User: The target is the NTP transferase domain-containing protein from Bacillaceae, and the binder is a small designed protein.
Target sequence: MNIVIPMAGKGNRFKEKGIYTPKPLIDVAGKPMFYWALDSLKGQVPLEKMIFVCLKDDIEKYPLEEAIFTYSRKAKLMVIDSVTSGQAETVQLASPMMKVKEPLIIFNCDTYLRSSIGTTISKATSEMDGIISIFKSNDPGLSYVKLNQDKFVDQVVEKEVISSYATTGLYHFNSAKLFMNAIEEATLLNEKSKGEYFVGPLYNILIKKGYRFTVDYAKQCIPLGTPQQLNTFLNSVDS
Starting binder, the first reference: ELEKILKKFKEKFKKKYKKFGLDDEDDVEFFIKILFKLAQSNFRFIFRSDDDDDDDEFENEIFELINELKELL

Computed backbone of the complex, before any changes:
């Protein structure tokens, strides 16, 4: 199992509020924000050998490396000099650390999630090529999933509300090779969504090739990645 | 000249990477093409190498391959 945590984003919304700590390290009720994201996977998938993609400045100027190894002793870090053209490209840069034929999980560093992803993976049939974690939302900033009559994924669209179900940011591919093929094709065709290579739209490339994807209905999805979202979460845990 | 470099790395890869599911020539060729693209990027890997895991040997060889590819670019 390959598990990749892209942590190389800009974090601009916190910086605009005078918070210069890298988003993964922002304190959330006594622990780093990205620990809440990793806790979402704990007990569902093996977390011993996670792959983290980080910015050089965040590693050099802040205790991010130590925080990662404290959570995951066998972690592997890929350190890059500058931000990429989107999360999918960030994950692609971790390809040399992946086992190509093993499954791939991609998860955000800024979301607390209550999912059944471990059970959904274990019950997957040979007809399934991957799983998208979804939850009910109408937030136009999210990626949205439309299902066909057989409850397979029919379409994924970035930042456009085409259904009642958004992705949680937890993505599963039955092999890392599927992801690598999809992002390579997207870059060759220059197929960006809103100027970036997001993970969600890559599923459309694979669906056109005859691959099938199912969904995991998350019980709860709590975004933490903006000051407003963080404050909303902190108020809820104090009540 | 790129073809000669790819042939060298393809042969080295084939012997050492069966444990990572690179069983046939097409899989090895695809993986090397990905590594070549990524060699055009500025990056480094960090891990703690006190493991007796076979993954450490594979990762060290991937580092070596990427560095050789970077020297050609």
């Amino acid at each position: 199992m390959n598990i990749v945590i892209p942590m190389a984003g800009k974090g601009n919304r916190f910086k605009e509020k005078g918070i210069y700590t890298p988003k993964p390290l922002i304190d959330v009720a006594g622990k780093p924000m990205f620990y809440w994201a990793l806790d979402s996977l704990k007990g569902q998938v093996p977390l011993e050998k996670m792959i983290f993609v980080c910015l050089k400045d965040d590693i050099e100027k802040y205790p991010l490396e130590e925080a990662i190894f404290t959570y995951s002793r066998k972690a592997k870090l890929m350190v890059i000099d500058s931000v990429t053209s989107g999360q999918a490209e960030t994950v692609q840069l971790a390809s040399p650390m992946m086992k190509v034929k093993e499954p791939l999980i991609i998860f955000n560093c800024d979301t607390y999630l209550r999912s059944s992803i471990g059970t959904t993976i274990s019950k997957a049939t040979s007809e399934m090529d991957g799983i998208i974690s979804i939850f009910k939302s109408n937030d136009p900033g999210l990626s949205y999933v439309k299902l066909n009559q057989d409850k397979f994924v029919d379409q994924v669209v970035e930042k456009e509300v085409i259904s009642s179900y958004a992705t949680t940011g937890l993505y599963h591919f039955n092999s890392a090779k599927l992801f690598m093929n999809a992002i390579e094709e997207a870059t060759l065709l220059n197929e960006k969504s809103k100027g970036e290579y997001f993970v969600g739209p890559l599923y459309n490339i694979l669906i056109k090739k005859g691959y099938r994807f199912t969904v995991d209905y998350a019980k709860q999805c709590i975004p933490l990645g903006t000051p407003q979202q963080l404050n909303t979460f902190l108020n809820s845990v104090d009540s | 000249e790129l073809e000669k470099i790819l042939k060298k790395f393809k042969e080295k890869f084939k012997k050492k990477y069966k444990k990572f599911g690179l069983d046939d020539e097409d899989d090895v060729e695809f993986f090397i093409k990905i590594l070549f693209k990524l060699a055009q990027s500025n990056f480094r890997f960090i891990f703690r190498s006190d493991d007796d895991d076979d993954d450490d040997e594979f990762e060290n060889e991937i580092f070596e391959l990427i560095n050789e590819l970077k020297e050609l670019l």
Every structure and every binding effect discussed here is computed from models, not measured. First variant: G21W+F30S. G21 sits in a binder loop and F30 on helix 2. How does it fare?

Reply: It ranks about level with the reference, which stays as it was. G21 only grazes the target's K101, while W21 lies against K99 and K101. F30 rests on the target's M180 and E184; S30 instead hydrogen-bonds to E184. Binder D50 also loses its salt bridge to the target's R73. Perhaps the tryptophan's added contact offsets the phenylalanine's lost surface, but the pair can't be separated.

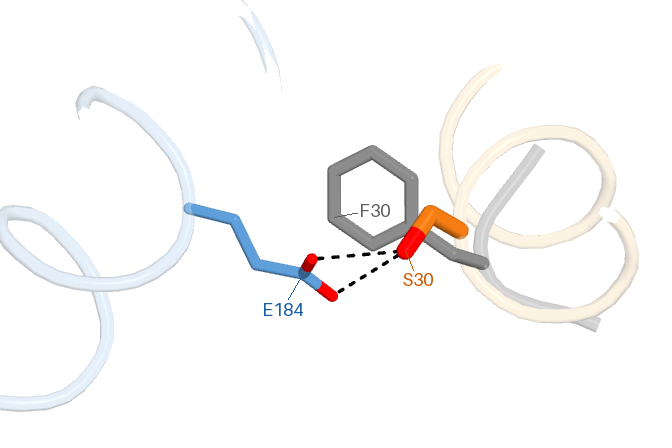
F30S in close-up, with the old side chain gray, the new one orange and the target's E184 blue; the old binder is laid onto the new pose. Only one of the repeated predictions is pictured each time, with dashes for its possible hydrogen bonds; the text follows the consensus of the predictions, so the two can differ.

User: Next, F45I+R48L, both on the binder's strand 1.

Reply: No real change is predicted, so the reference stands. I45 keeps F45's contacts with the target's M78 and M97. R48 pairs with the target's E66 and lies over F69; L48 gives up the charge pair, keeps F69 and adds contact with R73. D50 again loses its salt bridge to R73. Retained greasy contact may compensate for the missing charge pairs.

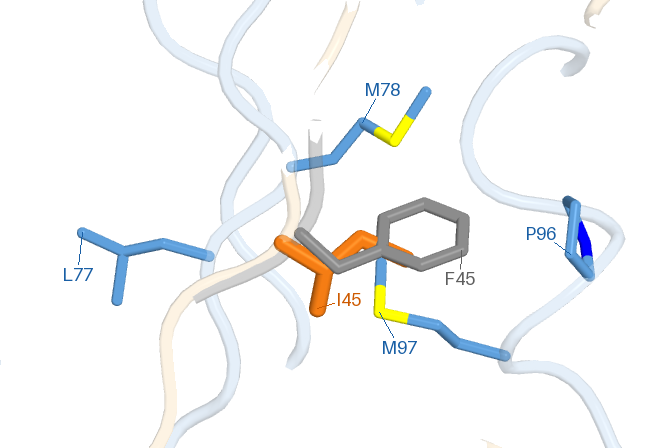
Close-up of F45I with the target's L77, M78, P96 and M97.

User: What about D51E, in the loop after that strand?

Reply: This substitution is predicted to be tolerated, with no meaningful gain or loss, and the reference is unchanged. Neither D51 nor E51 holds a steady contact with the target. Both side chains are acidic, so a neutral result is unsurprising.

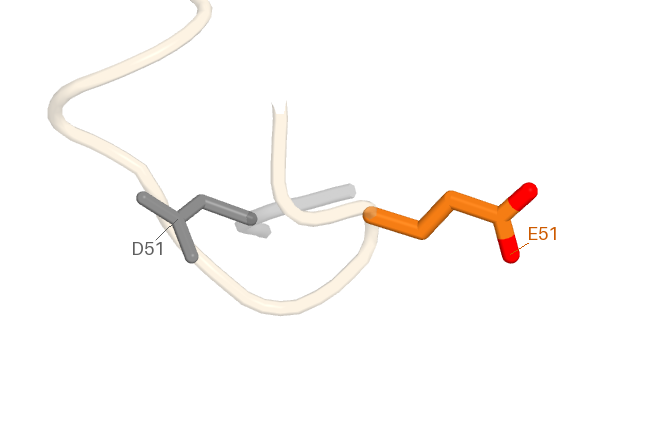
Close-up of D51E, the old binder laid onto the new pose, with no target residue near enough to be drawn.

User: Now N42W+D53E, two loop positions on the binder.

Reply: The variant scores far below the reference and is dropped. N42 lightly touches the target's I80 and D81, and D53 has no steady contact. For the variant, the model settles on no trustworthy placement, so its new contacts can't be read. Tryptophan is much larger than asparagine and may not fit there, but that is a guess, and D53E isn't tested alone.

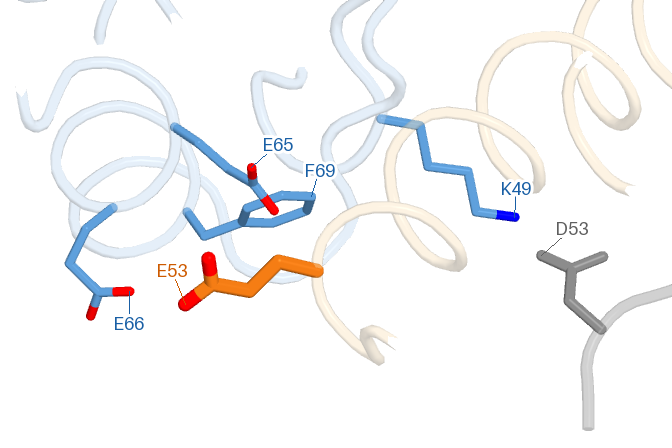
Close-up of D53E, the variant laid onto the earlier design's pose, with the target's K49, E65, E66 and F69.

User: F20K+R48Y, then: one loop residue and one strand residue.

Reply: In silico it performs about as well as the reference, which is kept. F20 has slight contact with the target's K99, V100 and K101, and K20 has no steady contact at all. Y48 replaces R48's salt bridge to E66 with a hydrogen bond to the target's E65, while still covering F69. Tyrosine can offer both polarity and an aromatic face, which may be why little is lost.

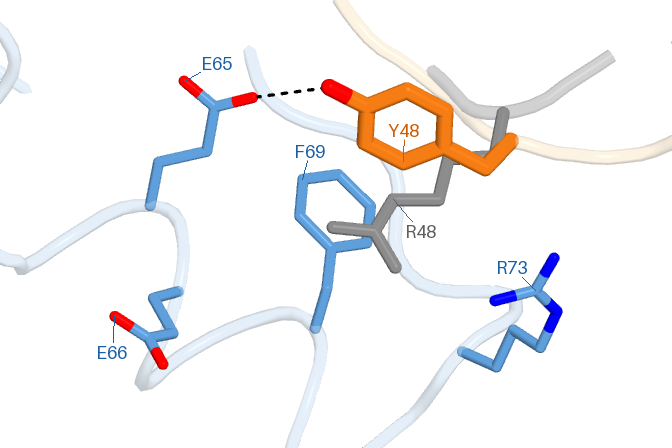
Close-up of R48Y with the target's E65, E66, F69 and R73.

User: And F45M+D50A, on strand 1 and in the loop that follows it?

Reply: Predicted affinity is far higher, and both substitutions carry forward into the new reference. F45 touches the target's M78 and M97; M45 touches M78 and L93. D50 gives up its salt bridge to R73, and A50 sits against F69. The binder also settles differently: F30 reaches the target's V100 and F43 reaches V83 and T84, though R44 loses a backbone hydrogen bond with V79 and I46 loses E65 and F69. The added nonpolar contact plausibly outweighs those losses, but which substitution matters more is unknown.

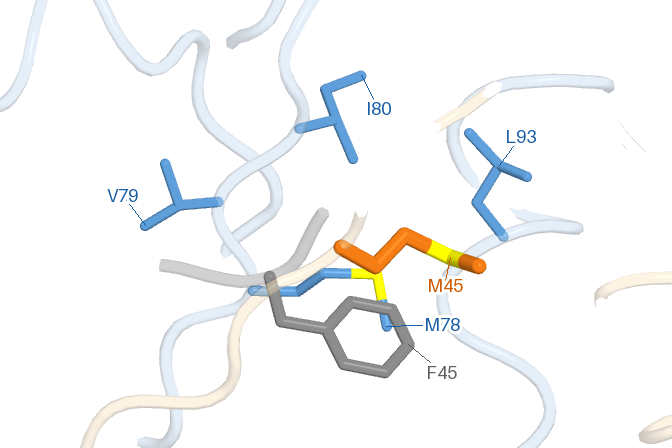
Close-up of F45M, the old binder laid onto the new pose, with the target's M78, V79, I80 and L93.

User: On that new reference, E59F, on helix 3.

Reply: It ranks better, so F59 joins the reference. E59 lies along the target's K76 and forms a salt bridge with it. F59 loses the charge pair but still covers K76 and adds M97. Here an aromatic surface seems to be worth more than one salt bridge, likely because it meets the nonpolar methionine as well.

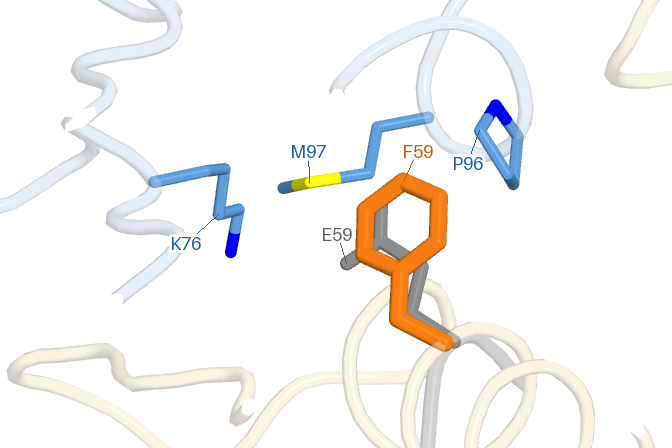
Close-up of E59F with the target's K76, P96 and M97.

User: How does D27V on helix 2 do?

Reply: It underperforms the reference in silico and is not kept. D27 forms a salt bridge with the target's K101; V27 rests on V100 and K177 instead. The binder moves, D24 picks up a salt bridge to K177, and F30 trades V100 for Q92 and E184. F20 loses both its packing on K99 and its backbone hydrogen bond with V100. Removing a negative charge from this lysine-rich patch is the likely cost.

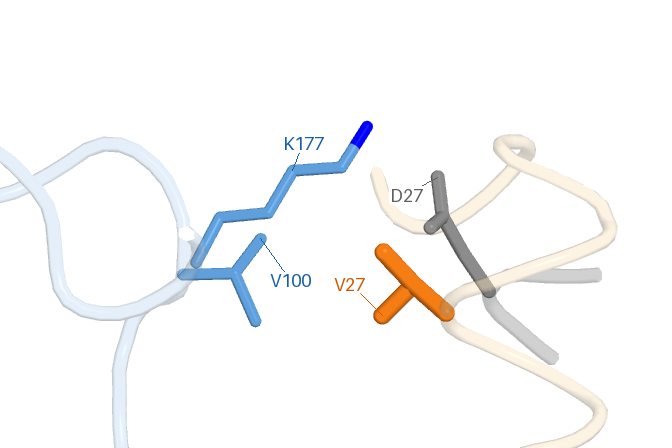
Close-up of D27V, the old binder laid onto the new pose, with the target's V100 and K177.

User: F20Y+D26E, in the loop and at the nearby part of helix 2?

Reply: Little separates this variant from the reference, which remains in place. Y20 stays against the target's K99 but loses the backbone hydrogen bond with V100. Position 26 has no steady target contact as either aspartate or glutamate. The aromatic ring that both F20 and Y20 present to K99 may explain the tolerance.

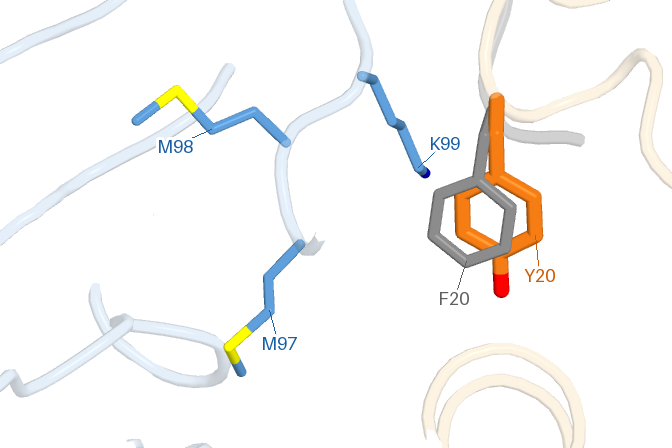
Close-up of F20Y with the target's M97, M98 and K99.

User: Consider G21Q+R48H.

Reply: The pair is predicted to be strongly damaging, and the reference holds. Q21 grazes the target's K101 just as G21 does. In this reference, R48 has a salt bridge to the target's E65 plus packing and a backbone hydrogen bond with L77; H48 keeps none of these and rests on F69. As the binder shifts, D27 loses K101 and F20 loses K99 and V100, while F30, I34 and K37 gain E184, Q92 and L93. The lost strand pairing and charge contacts probably hurt, though neither substitution is isolated.

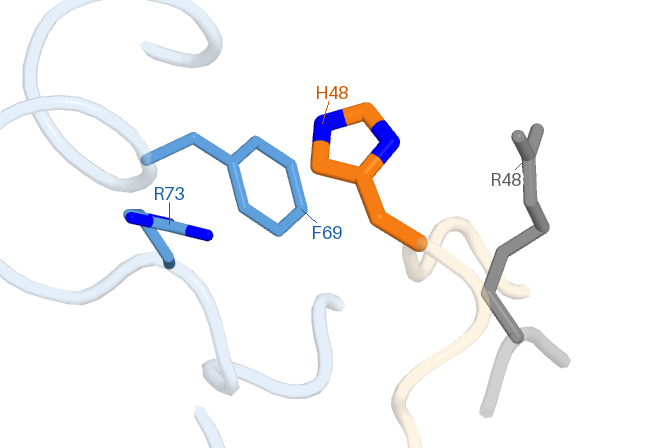
Close-up of R48H, the old binder laid onto the new pose, with the target's F69 and R73.

User: L38V+R48V: helix 2 and strand 1 together.

Reply: This one scores above the reference, and both substitutions are carried forward. V38 keeps L38's contact with the target's P96 but drops L93. V48 gives up the salt bridge to E65, yet keeps the backbone hydrogen bond and packing with L77 and adds F69. Elsewhere F43 gains S82, I46 gains V79 and I66 gains P96, while F20 loses its backbone bond to V100 and M45 loses L93. A compact nonpolar side chain appears to suit the F69 and L77 surface, but the credit is shared.

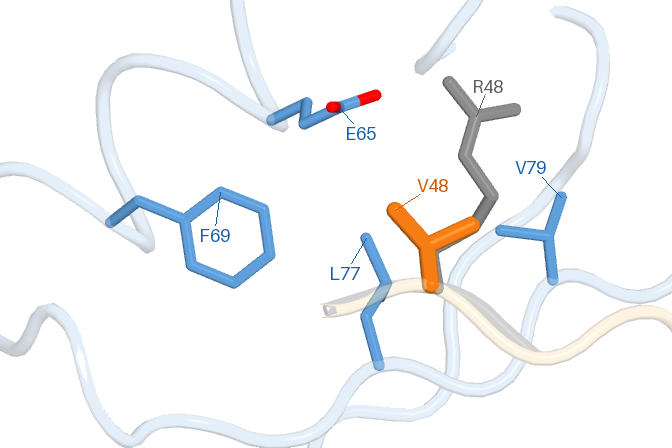
Close-up of R48V with the target's E65, F69, L77 and V79.

User: From there, S41D+V48Y, a loop residue and the strand again?

Reply: Predicted affinity is far lower, so V48 stays. D41 brushes the target's L93 as S41 does. Y48 hydrogen-bonds to E65 and still covers F69, but loses L77 altogether, backbone pairing included. I34 also leaves P96, and F43 leaves V83. The bulkier tyrosine may disturb the strand's fit, although S41D can't be cleared of blame.

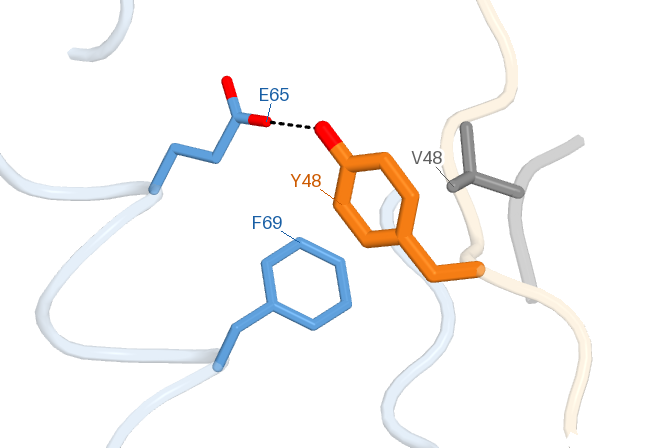
Close-up of V48Y, the old binder laid onto the new pose, with the target's E65 and F69.

User: V48G+D55E, the second on helix 3.

Reply: The variant ranks worse, and the reference is unchanged. E55 preserves D55's salt bridge to the target's K49. G48 loses F69 and L77, and its backbone now bonds to A75. The binder shifts: D27 gains K177, F31 swaps P96 for V100, K37 gains Q92, F30 leaves V100 and I34 leaves S95. Glycine has no side chain to cover F69 or L77, which is the likelier weakness.

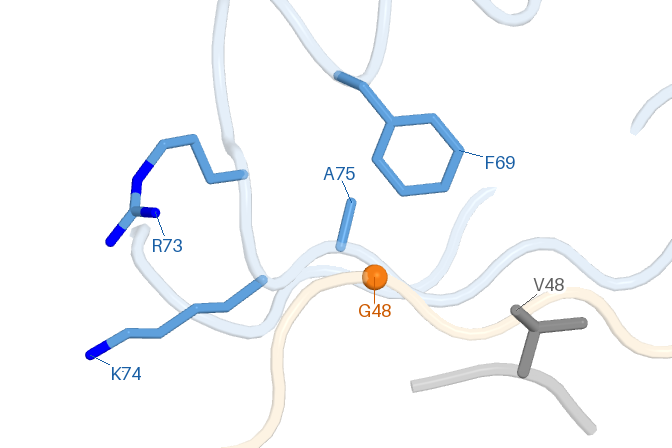
Close-up of V48G, the old binder laid onto the new pose, with the target's F69, R73, K74 and A75.

User: F30N by itself, on helix 2?

Reply: It falls far below the reference and is rejected. F30 now nestles among the target's V100, K177, M180 and N181; N30 only just meets N181. With the binder displaced, D27 exchanges K101 for K177, K37 gains E89, F31 loses P96 and F43 loses S82. Asparagine is too small and polar to replace that broad nonpolar contact, a plausible cause of the drop.

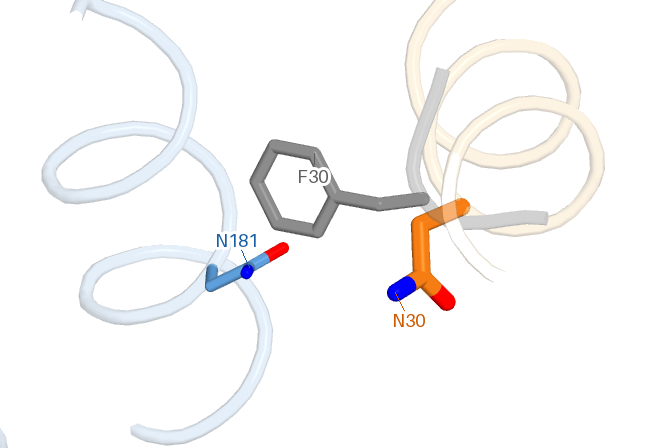
Close-up of F30N, the old binder laid onto the new pose, with the target's N181.

User: Then F30L+V48Y?

Reply: Also predicted to be highly damaging; the reference stays. L30 keeps only M180 of F30's four contacts. Y48 again gains E65 and holds F69 while losing L77. D27 reaches K177 and F31 reaches V100, but I34 loses P96 and F43 loses S82 and V83. Leucine's smaller, non-aromatic side chain may cover too little, though V48Y could account for much of the drop.

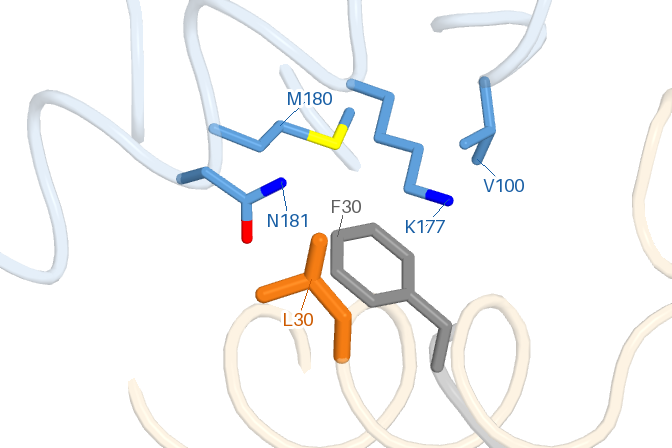
Close-up of F30L with the target's V100, K177, M180 and N181.

User: I46K, on strand 1?

Reply: It makes no clear difference in silico, and the reference is retained. K46 keeps I46's backbone hydrogen bond with the target's V79 but not the side-chain packing there, and A50 loses R73. The surviving backbone pairing may matter more here than the side chain.

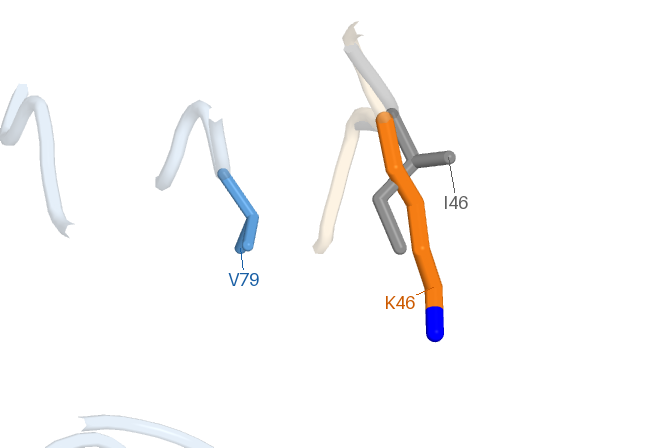
Close-up of I46K with the target's V79.

User: Which design is best overall?

Reply: The one reached with L38V+R48V, which also carries F45M, D50A and E59F. It is predicted to be far better than the starting binder.
Final binder: ELEKILKKFKEKFKKKYKKFGLDDEDDVEFFIKILFKVAQSNFRMIFVSADDDDDDEFFNEIFELINELKELL

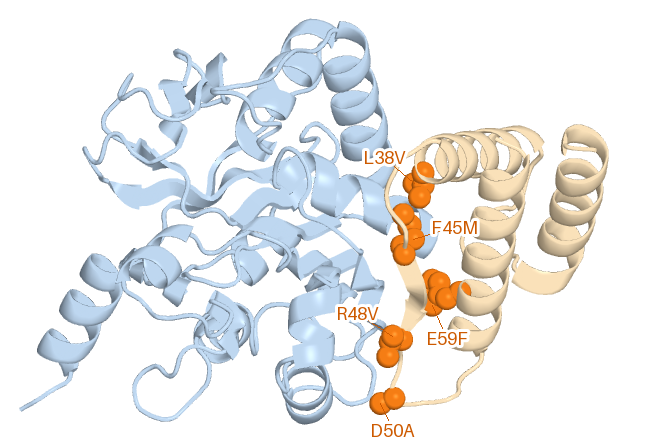
The whole final complex, target pale blue and binder pale orange, with side chains that differ from the start as orange spheres.

User: So what does this target want from a binder?

Reply: The predictions favor a nonpolar core ringed by acidic side chains. On helix 2, F31, I34, L35 and V38 meet the target's P96, and F30 covers V100, K177 and M180. Keep F30 large and aromatic in this final setting: asparagine alone is far worse there, even though serine, paired with G21W, is neutral in the starting design. On helix 3, F59 and F63 cover M97, and I66 meets P96.

On strand 1, backbone pairing with L77 and V79 runs alongside nonpolar contacts from M45 and V48. At position 48, valine looks best so far; glycine and tyrosine fare worse in the final setting, but always alongside another substitution. Position 46 tolerates lysine while its backbone bond remains.

Around this core, acidic residues suit the target's basic ones: D23 and D27 face K101, D51 faces R73, D53 and D56 face K76, and D55 faces K49. Avoid neutralizing D27. Yet not every salt bridge is worth protecting, since E59F is predicted to be advantageous despite losing one. Be wary of bulk at N42 too, though that warning rests on a paired variant with no reliable model.